Client: Which two proteins are we looking at?

Consultant: The target is a DUF3277 family protein from Ammoniphilus, possibly just one domain of it: MQLKDKSLNGVVQTFTLVDSTLTQQGFKRCGKVDAVTYQLNIQDSATQSMYTLIIPTRLESSSSSSPFMVRIGKPLLKKDGRTHKLKPSLKIPESILSAVQSKIAEIADYLQVQK

The starting design is an 80-residue helical minibinder: PSERERLDAELRRLRRRLERALEEYVEEYGDREMARRILRAVDERDAEELVRLMRKVDLEFFREAAYIIMSYFEVAARRQ

Predicted structure:
């Protein structure tokens, strides 16, 4: 499930700024160096459901004369613990969706004001 | 100290930290040749070769080393 992304998708910044910002926010680094994904687990105590916020990145072309730059992709939200019986649609509690969208906006604002 | 001197000192510090991180990699995985190639690529500022090499290594190990390498290139760019 892709989230509505106000301003994070398409952001280009140095690897070190993106990595430090996301890891300070509790994201775990996954994947390969050229396509790092940052993952944050979020538990909904009301339903005991586990959600994972995923922020994909891609390493831009690199050169010897510039810092390594990354481009951020569209954030995703996954739900673990699906049952064998199918539901008509996947529902995300409003509190979880609101918290996730607020965190995305905060990260995007921080990255956009950095020089 | 001048800004150039500060940046040179920082590059030396990052280089030493990278050596230690790569020694830990060799102890854990036994691949001294990979560690040697990575260090050479950093010393030569060969970003393309460096990315090629790093794709072959588990990112969980490279969490600290990758950050040091990327920081090294940032400082090197400012020095020029």
């Amino acid at each position: 499930m892709q989230l509505k992304d106000k301003s994070l998708n398409g952001v280009v910044q140095t690897f070190t700024l993106v990595d430090s910002t996301l890891t300070q926010q509790g994201f775990k680094r996954c994947g390969k160096v050229d396509a790092v994904t940052y993952q944050l687990n979020i538990q909904d105590s009301a339903t005991q459901s586990m959600y994972t916020l995923i922020i994909p990145t891609r390493l831009e072309s690199s050169s010897s004369s510039s810092p390594f730059m990354v481009r951020i992709g569209k954030p995703l939200l996954k739900k673990d613990g699906r049952t064998h019986k199918l539901k008509p649609s996947l529902k995300i509690p409003e509190s979880i969706l609101s918290a996730v969208q607020s965190k995305i906006a905060e990260i995007a604002d921080y990255l956009q004001v950095q020089k | 100290p001048s800004e150039r001197e500060r940046l040179d000192a920082e590059l030396r510090r990052l280089r030493r930290r990278l050596e230690r991180a790569l020694e830990e990699y060799v102890e854990e995985y036994g691949d001294r040749e990979m560690a040697r190639r990575i260090l050479r690529a950093v010393d030569e500022r060969d970003a393309e070769e460096l990315v090629r090499l790093m794709r072959k290594v588990d990112l969980e190990f490279f969490r600290e080393a990758a950050y040091i390498i990327m920081s090294y290139f940032e400082v090197a760019a400012r020095r020029q």

Client: Where do they meet?

Consultant: The binder's third and fourth helices lie against target helix residues Phe15, Thr16 and Asp19, the stretch from Arg29 to Val36, and another from Leu59 to Phe68. Every structure and every effect on binding here comes from computation, with no experiment behind it. Each design is compared with the best so far, the parent sequence.

Client: What happens with tyrosine in place of Ala47, in the binder's third helix?

Consultant: The calculation strongly disfavors it. Alanine nestles against target Ser62, Ser63 and Phe68. Tyrosine keeps Ser62 and Phe68 but trades Ser63 for Ser61 and Ser64, suggesting that the ring is too large to sit comfortably against this loop. Alanine stays.

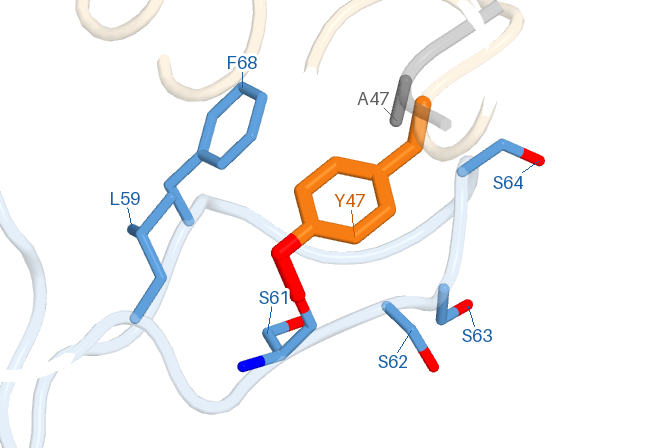
Tyrosine in place of Ala47 near target Ser61 to Ser64 and Phe68, with the old side chain gray, the new one orange and target residues blue. The close-ups each come from a single predicted structure, whose polar contacts are dashed; some don't hold up in repeat predictions, and the text doesn't count them.

Client: And tryptophan in place of Arg55, in the same helix?

Consultant: That is expected to reduce affinity, so arginine stays. Tryptophan still touches target Asp34 and adds packing and a backbone hydrogen bond with Lys32, but arginine's salt bridge to Asp34 is gone. This charged loop may prefer a flexible, positive side chain to a bulky ring.

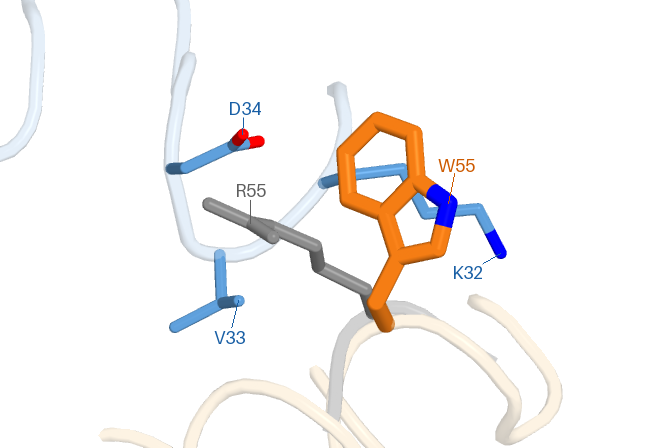
Tryptophan in place of Arg55, beside target Lys32, Val33 and Asp34.

Client: What about isoleucine in place of its neighbor, Met54?

Consultant: By the model, this design is less likely to bind. Both side chains rest on target Val33, and the small changes elsewhere offer no clear explanation. We keep methionine.

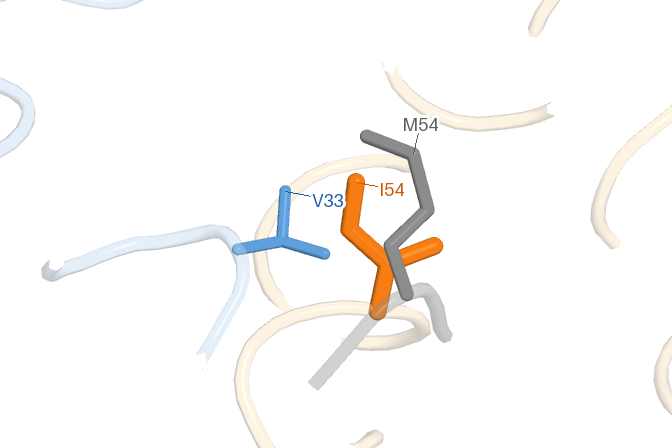
Isoleucine in place of Met54, beside target Val33.

Client: How does glutamate do in place of Arg40, in the second helix?

Consultant: It is expected to enhance affinity, and Glu40 enters the parent sequence. Neither residue has a lasting contact with the target. Elsewhere, binder Leu59, Tyr67 and Gln80 gain contacts with target Phe15, Ser20 and Ser65, respectively, while some others vanish. The effect looks indirect, and its cause is uncertain.

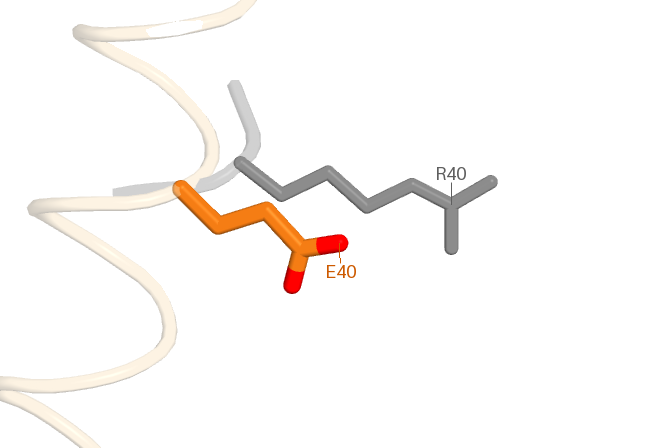
Glutamate in place of Arg40, with no target residue near enough to draw.

Client: And the opposite swap along that helix, arginine in place of Glu44?

Consultant: Predicted affinity hardly moves, and Glu44 remains. Neither side chain engages the target steadily. The contacts that arrived with Glu40 disappear without a penalty, so they are a doubtful explanation for its benefit.

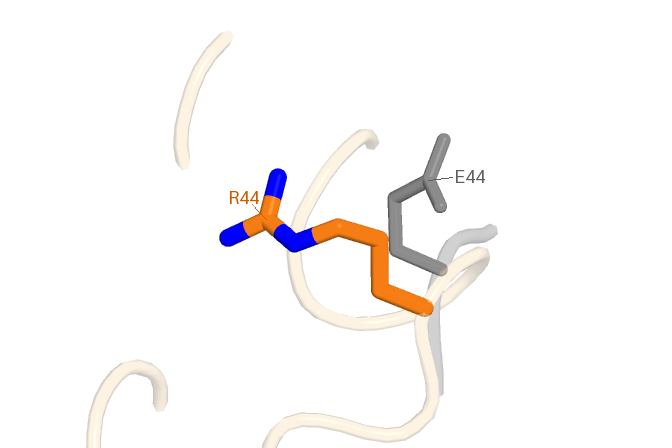
Arginine in place of Glu44, with no target residue near enough to draw.

Client: What does serine do in place of Ala77, late in the fourth helix?

Consultant: The calculation is indifferent, so alanine stays. It touches target Ser66 and Pro67, whereas serine touches only Ser66 and finds no hydrogen bond across the interface for its hydroxyl.

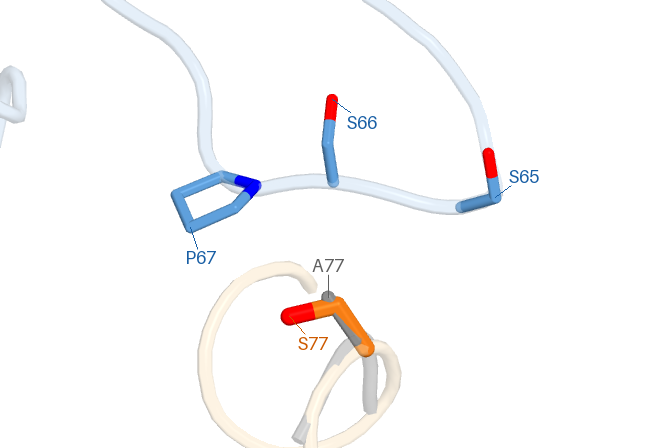
Serine in place of Ala77, near target Ser65, Ser66 and Pro67.

Client: How about valine in place of Phe73, a turn earlier?

Consultant: The model makes this design far less likely to bind, and phenylalanine is kept. Its ring lies against target Phe68, but with valine the binder cannot be placed reliably at all. A short, branched side chain probably cannot supply the broad nonpolar surface needed here.

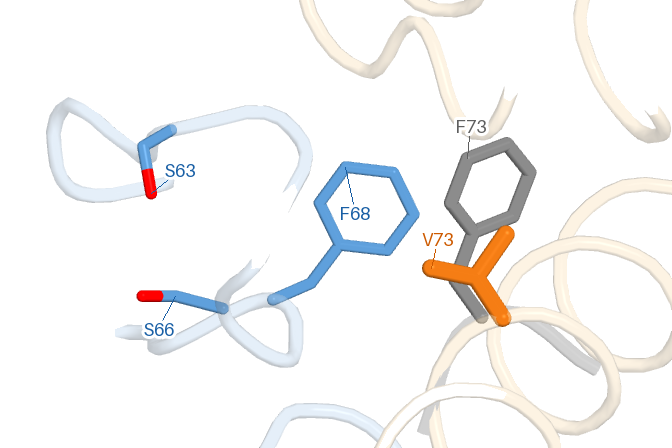
Valine in place of Phe73, with target Ser63, Ser66 and Phe68.

Client: And asparagine in place of Arg45, in the loop before the third helix?

Consultant: Affinity is expected to stay about the same. Arg45 has a backbone hydrogen bond with target Ser64, which asparagine merely grazes, so that bond seems dispensable. The parent sequence is unchanged.

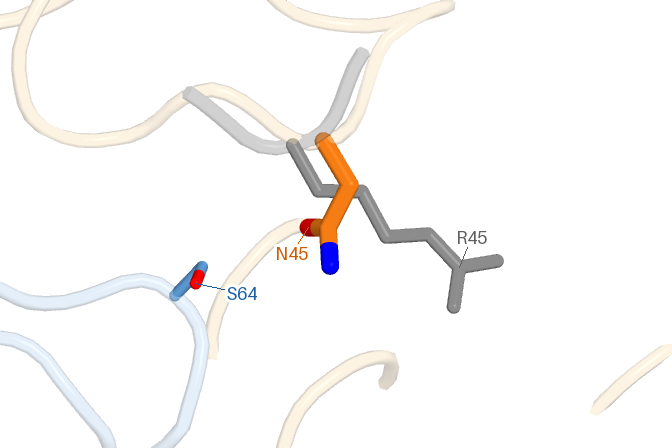
Asparagine in place of Arg45, beside target Ser64.

Client: What comes of glutamate in place of Met70, in the fourth helix?

Consultant: The calculation favors it, and Glu70 joins Glu40 in the parent sequence. Methionine lies against target Phe15 and Phe68. Glutamate instead hydrogen-bonds to the backbone of Phe15 and Thr16 and to the Thr16 side chain. These residues begin a helix, where free backbone NH groups make good partners for a carboxylate, which plausibly explains the gain. The whole binder also shifts: its Ala47 moves onto target Pro67, its Met54 leaves Val33 for Phe68, and its Arg55 bonds to the backbone of target Leu59.

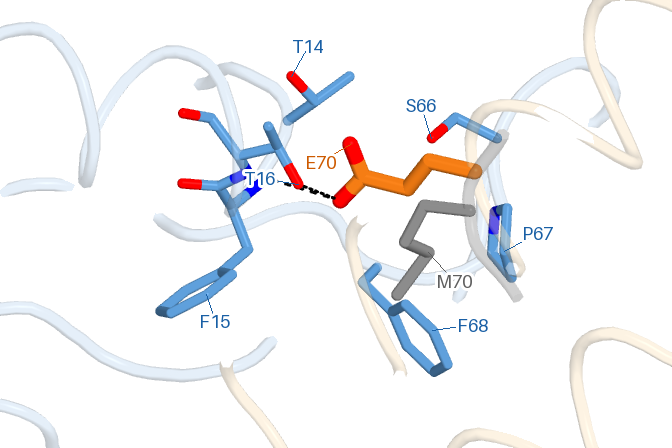
Glutamate in place of Met70, with the old binder laid onto the new pose, near target Thr14 to Thr16 and Ser66 to Phe68.

Client: In that pose, what about valine in place of Met54?

Consultant: The model sees no real difference, and methionine stays. Valine reaches target Phe68 too, so a smaller nonpolar side chain appears sufficient. Since valine branches as isoleucine does, branching alone is a poor explanation for the earlier result.

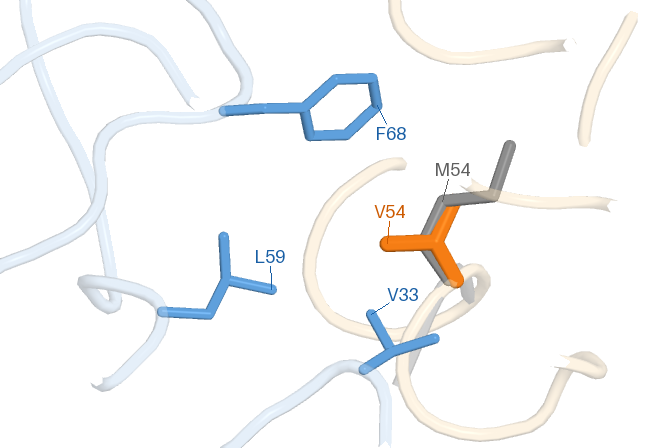
Valine in place of Met54, near target Val33, Leu59 and Phe68.

Client: And glutamine in place of the binder's own Leu59, early in the fourth helix?

Consultant: This substitution is disfavored by the calculation. Leucine sits against target Arg29, Val33 and Val36. Glutamine keeps only Val36 of these and hydrogen-bonds to the backbone of Cys30 and Gly31. A polar group gives up bonds to water on entering an interface, so the new bonds may not repay the lost packing. Leucine is retained.

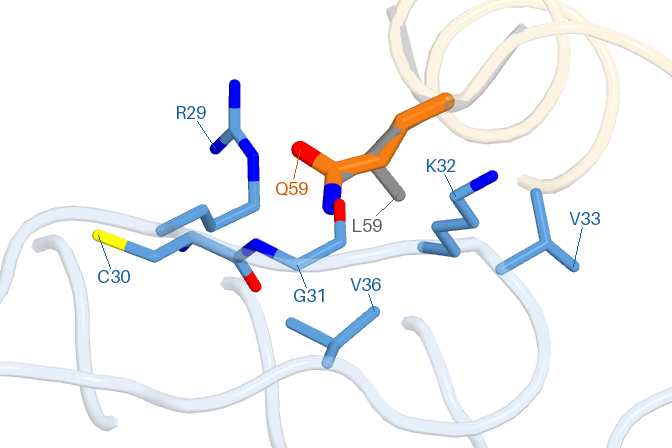
Glutamine in place of binder Leu59, near target Arg29 to Val33 and Val36.

Client: How does lysine fare in place of Arg55?

Consultant: It is about as likely to bind, by the model, and arginine remains. Lysine still touches target Asp34 but lacks both the salt bridge and the bond to target Leu59's backbone. Losing the bridge is therefore unlikely to be the whole reason for tryptophan's result; size or overall charge may matter more.

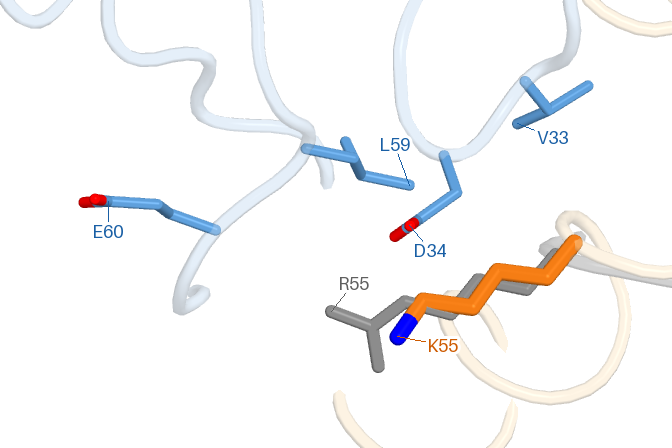
Lysine in place of Arg55, near target Val33, Asp34, Leu59 and Glu60.

Client: What about asparagine in place of Asp58, in the loop before the fourth helix?

Consultant: No appreciable change in affinity is expected, so aspartate stays. Either residue only brushes target Val33, and the charge seems unimportant. Binder Tyr67 gains hydrogen bonds to target Asp19 and Ser20, with no net benefit.

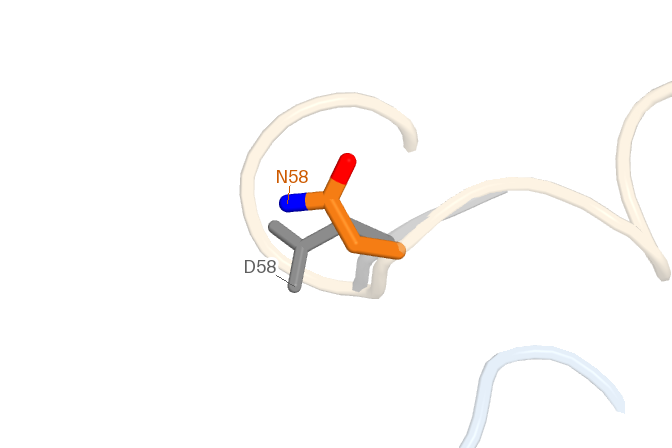
Asparagine in place of Asp58, with no target residue near enough to draw.

Client: And arginine in place of Glu70?

Consultant: The expected affinity falls, and glutamate is kept. Arginine touches target Thr14 and hydrogen-bonds to Ser66 and the backbone of Pro67, abandoning the bonds to Phe15 and Thr16. Like methionine, it is no substitute for a carboxylate at those NH groups, which supports the idea that this spot wants a strong acceptor.

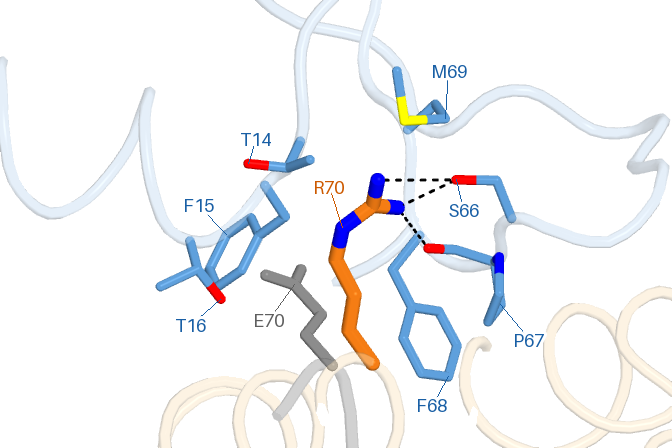
Arginine in place of Glu70, near target Thr14 to Thr16 and Ser66 to Met69.

Client: What happens with phenylalanine in place of Leu50, in the third helix?

Consultant: A large drop in affinity is predicted, so leucine stays. Both residues meet target Phe68, but with the ring present, binder Ile69 loses its contact with Phe68 and binder Arg55 loses its bond to the target backbone. The extra bulk may disturb an already close fit.

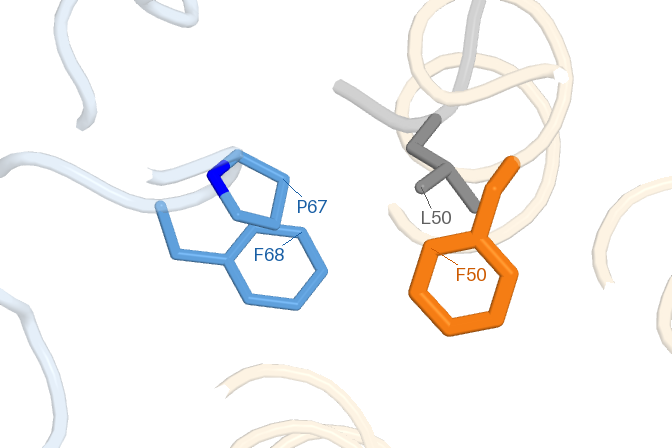
Phenylalanine in place of Leu50, beside target Pro67 and Phe68.

Client: And leucine in place of Met54?

Consultant: The calculation rates the two about equally, and methionine remains. Leucine leans on target Phe68 as methionine and valine do, so this pose seems to accept several nonpolar shapes here.

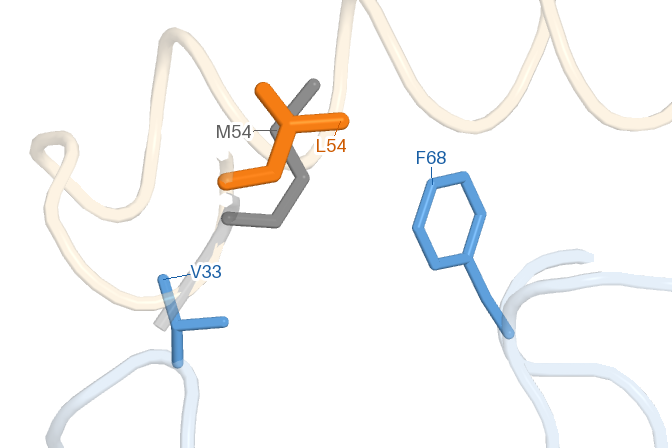
Leucine in place of Met54, near target Val33 and Phe68.

Client: What does tyrosine do in place of Phe73?

Consultant: Predicted binding is essentially unchanged, and we keep phenylalanine. In the shifted pose, either ring rests on target Pro67, a common pairing for aromatic residues. Taken with the valine result, this suggests that the ring matters and the hydroxyl adds little.

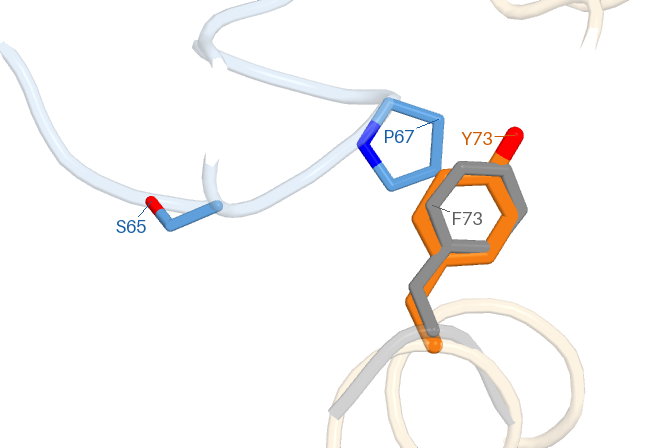
Tyrosine in place of Phe73, near target Ser65 and Pro67.

Client: And alanine in place of Glu48, in the third helix?

Consultant: It is neither favored nor disfavored, so glutamate stays. Both residues only skim target Ser62, and there is apparently little to lose by shortening the side chain.

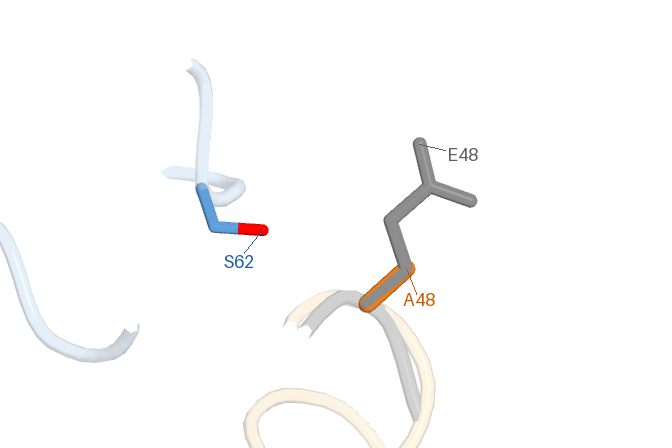
Alanine in place of Glu48, beside target Ser62.

Client: Which design is best overall?

Consultant: The one with glutamate in place of both Arg40 and Met70. It is predicted to bind far better than the starting design, and its modelled interface is confident: PSERERLDAELRRLRRRLERALEEYVEEYGDREMARRILEAVDERDAEELVRLMRKVDLEFFREAAYIIESYFEVAARRQ

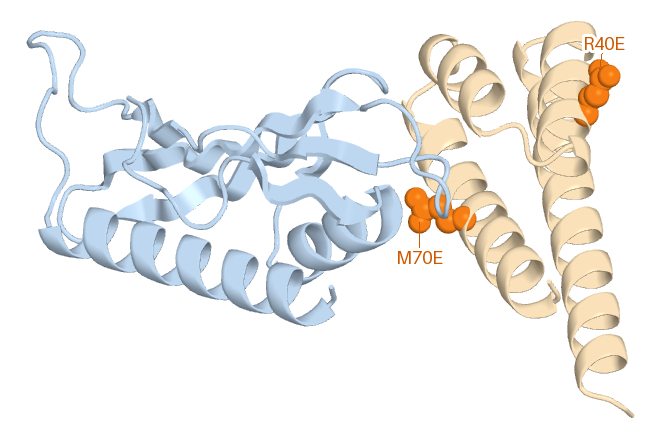
The whole final complex, with the target pale blue, the binder pale orange and the side chains that differ from the start as orange spheres.

Client: So what does this target want from a binder?

Consultant: The predictions favor a nonpolar surface around target Phe68, supplied by binder Leu50, Val51, Met54, Phe62, Ala66 and Ile69, with Phe62 and Ala66 also covering target Phe15. Of these, only positions 50 and 54 are varied here: leucine is preferred to phenylalanine at 50, while methionine, valine and leucine all serve at 54 in the final pose.

Around that core, they favor glutamate at binder position 70 for the backbone of target Phe15 and Thr16, a small residue at 47 and an aromatic ring at 73 by target Pro67, leucine at 59 against target Val33 and Val36, and arginine or lysine at 55 by target Asp34. Glutamate at 40 also helps in the model, for reasons the contacts leave open.

They argue against bulky rings at binder positions 47, 50 and 55, valine at 73, glutamine at 59, arginine at 70 and, at least in the starting pose, isoleucine at 54. A new hydrogen bond is no guarantee of a predicted gain, especially when it displaces good packing or better-matched bonds.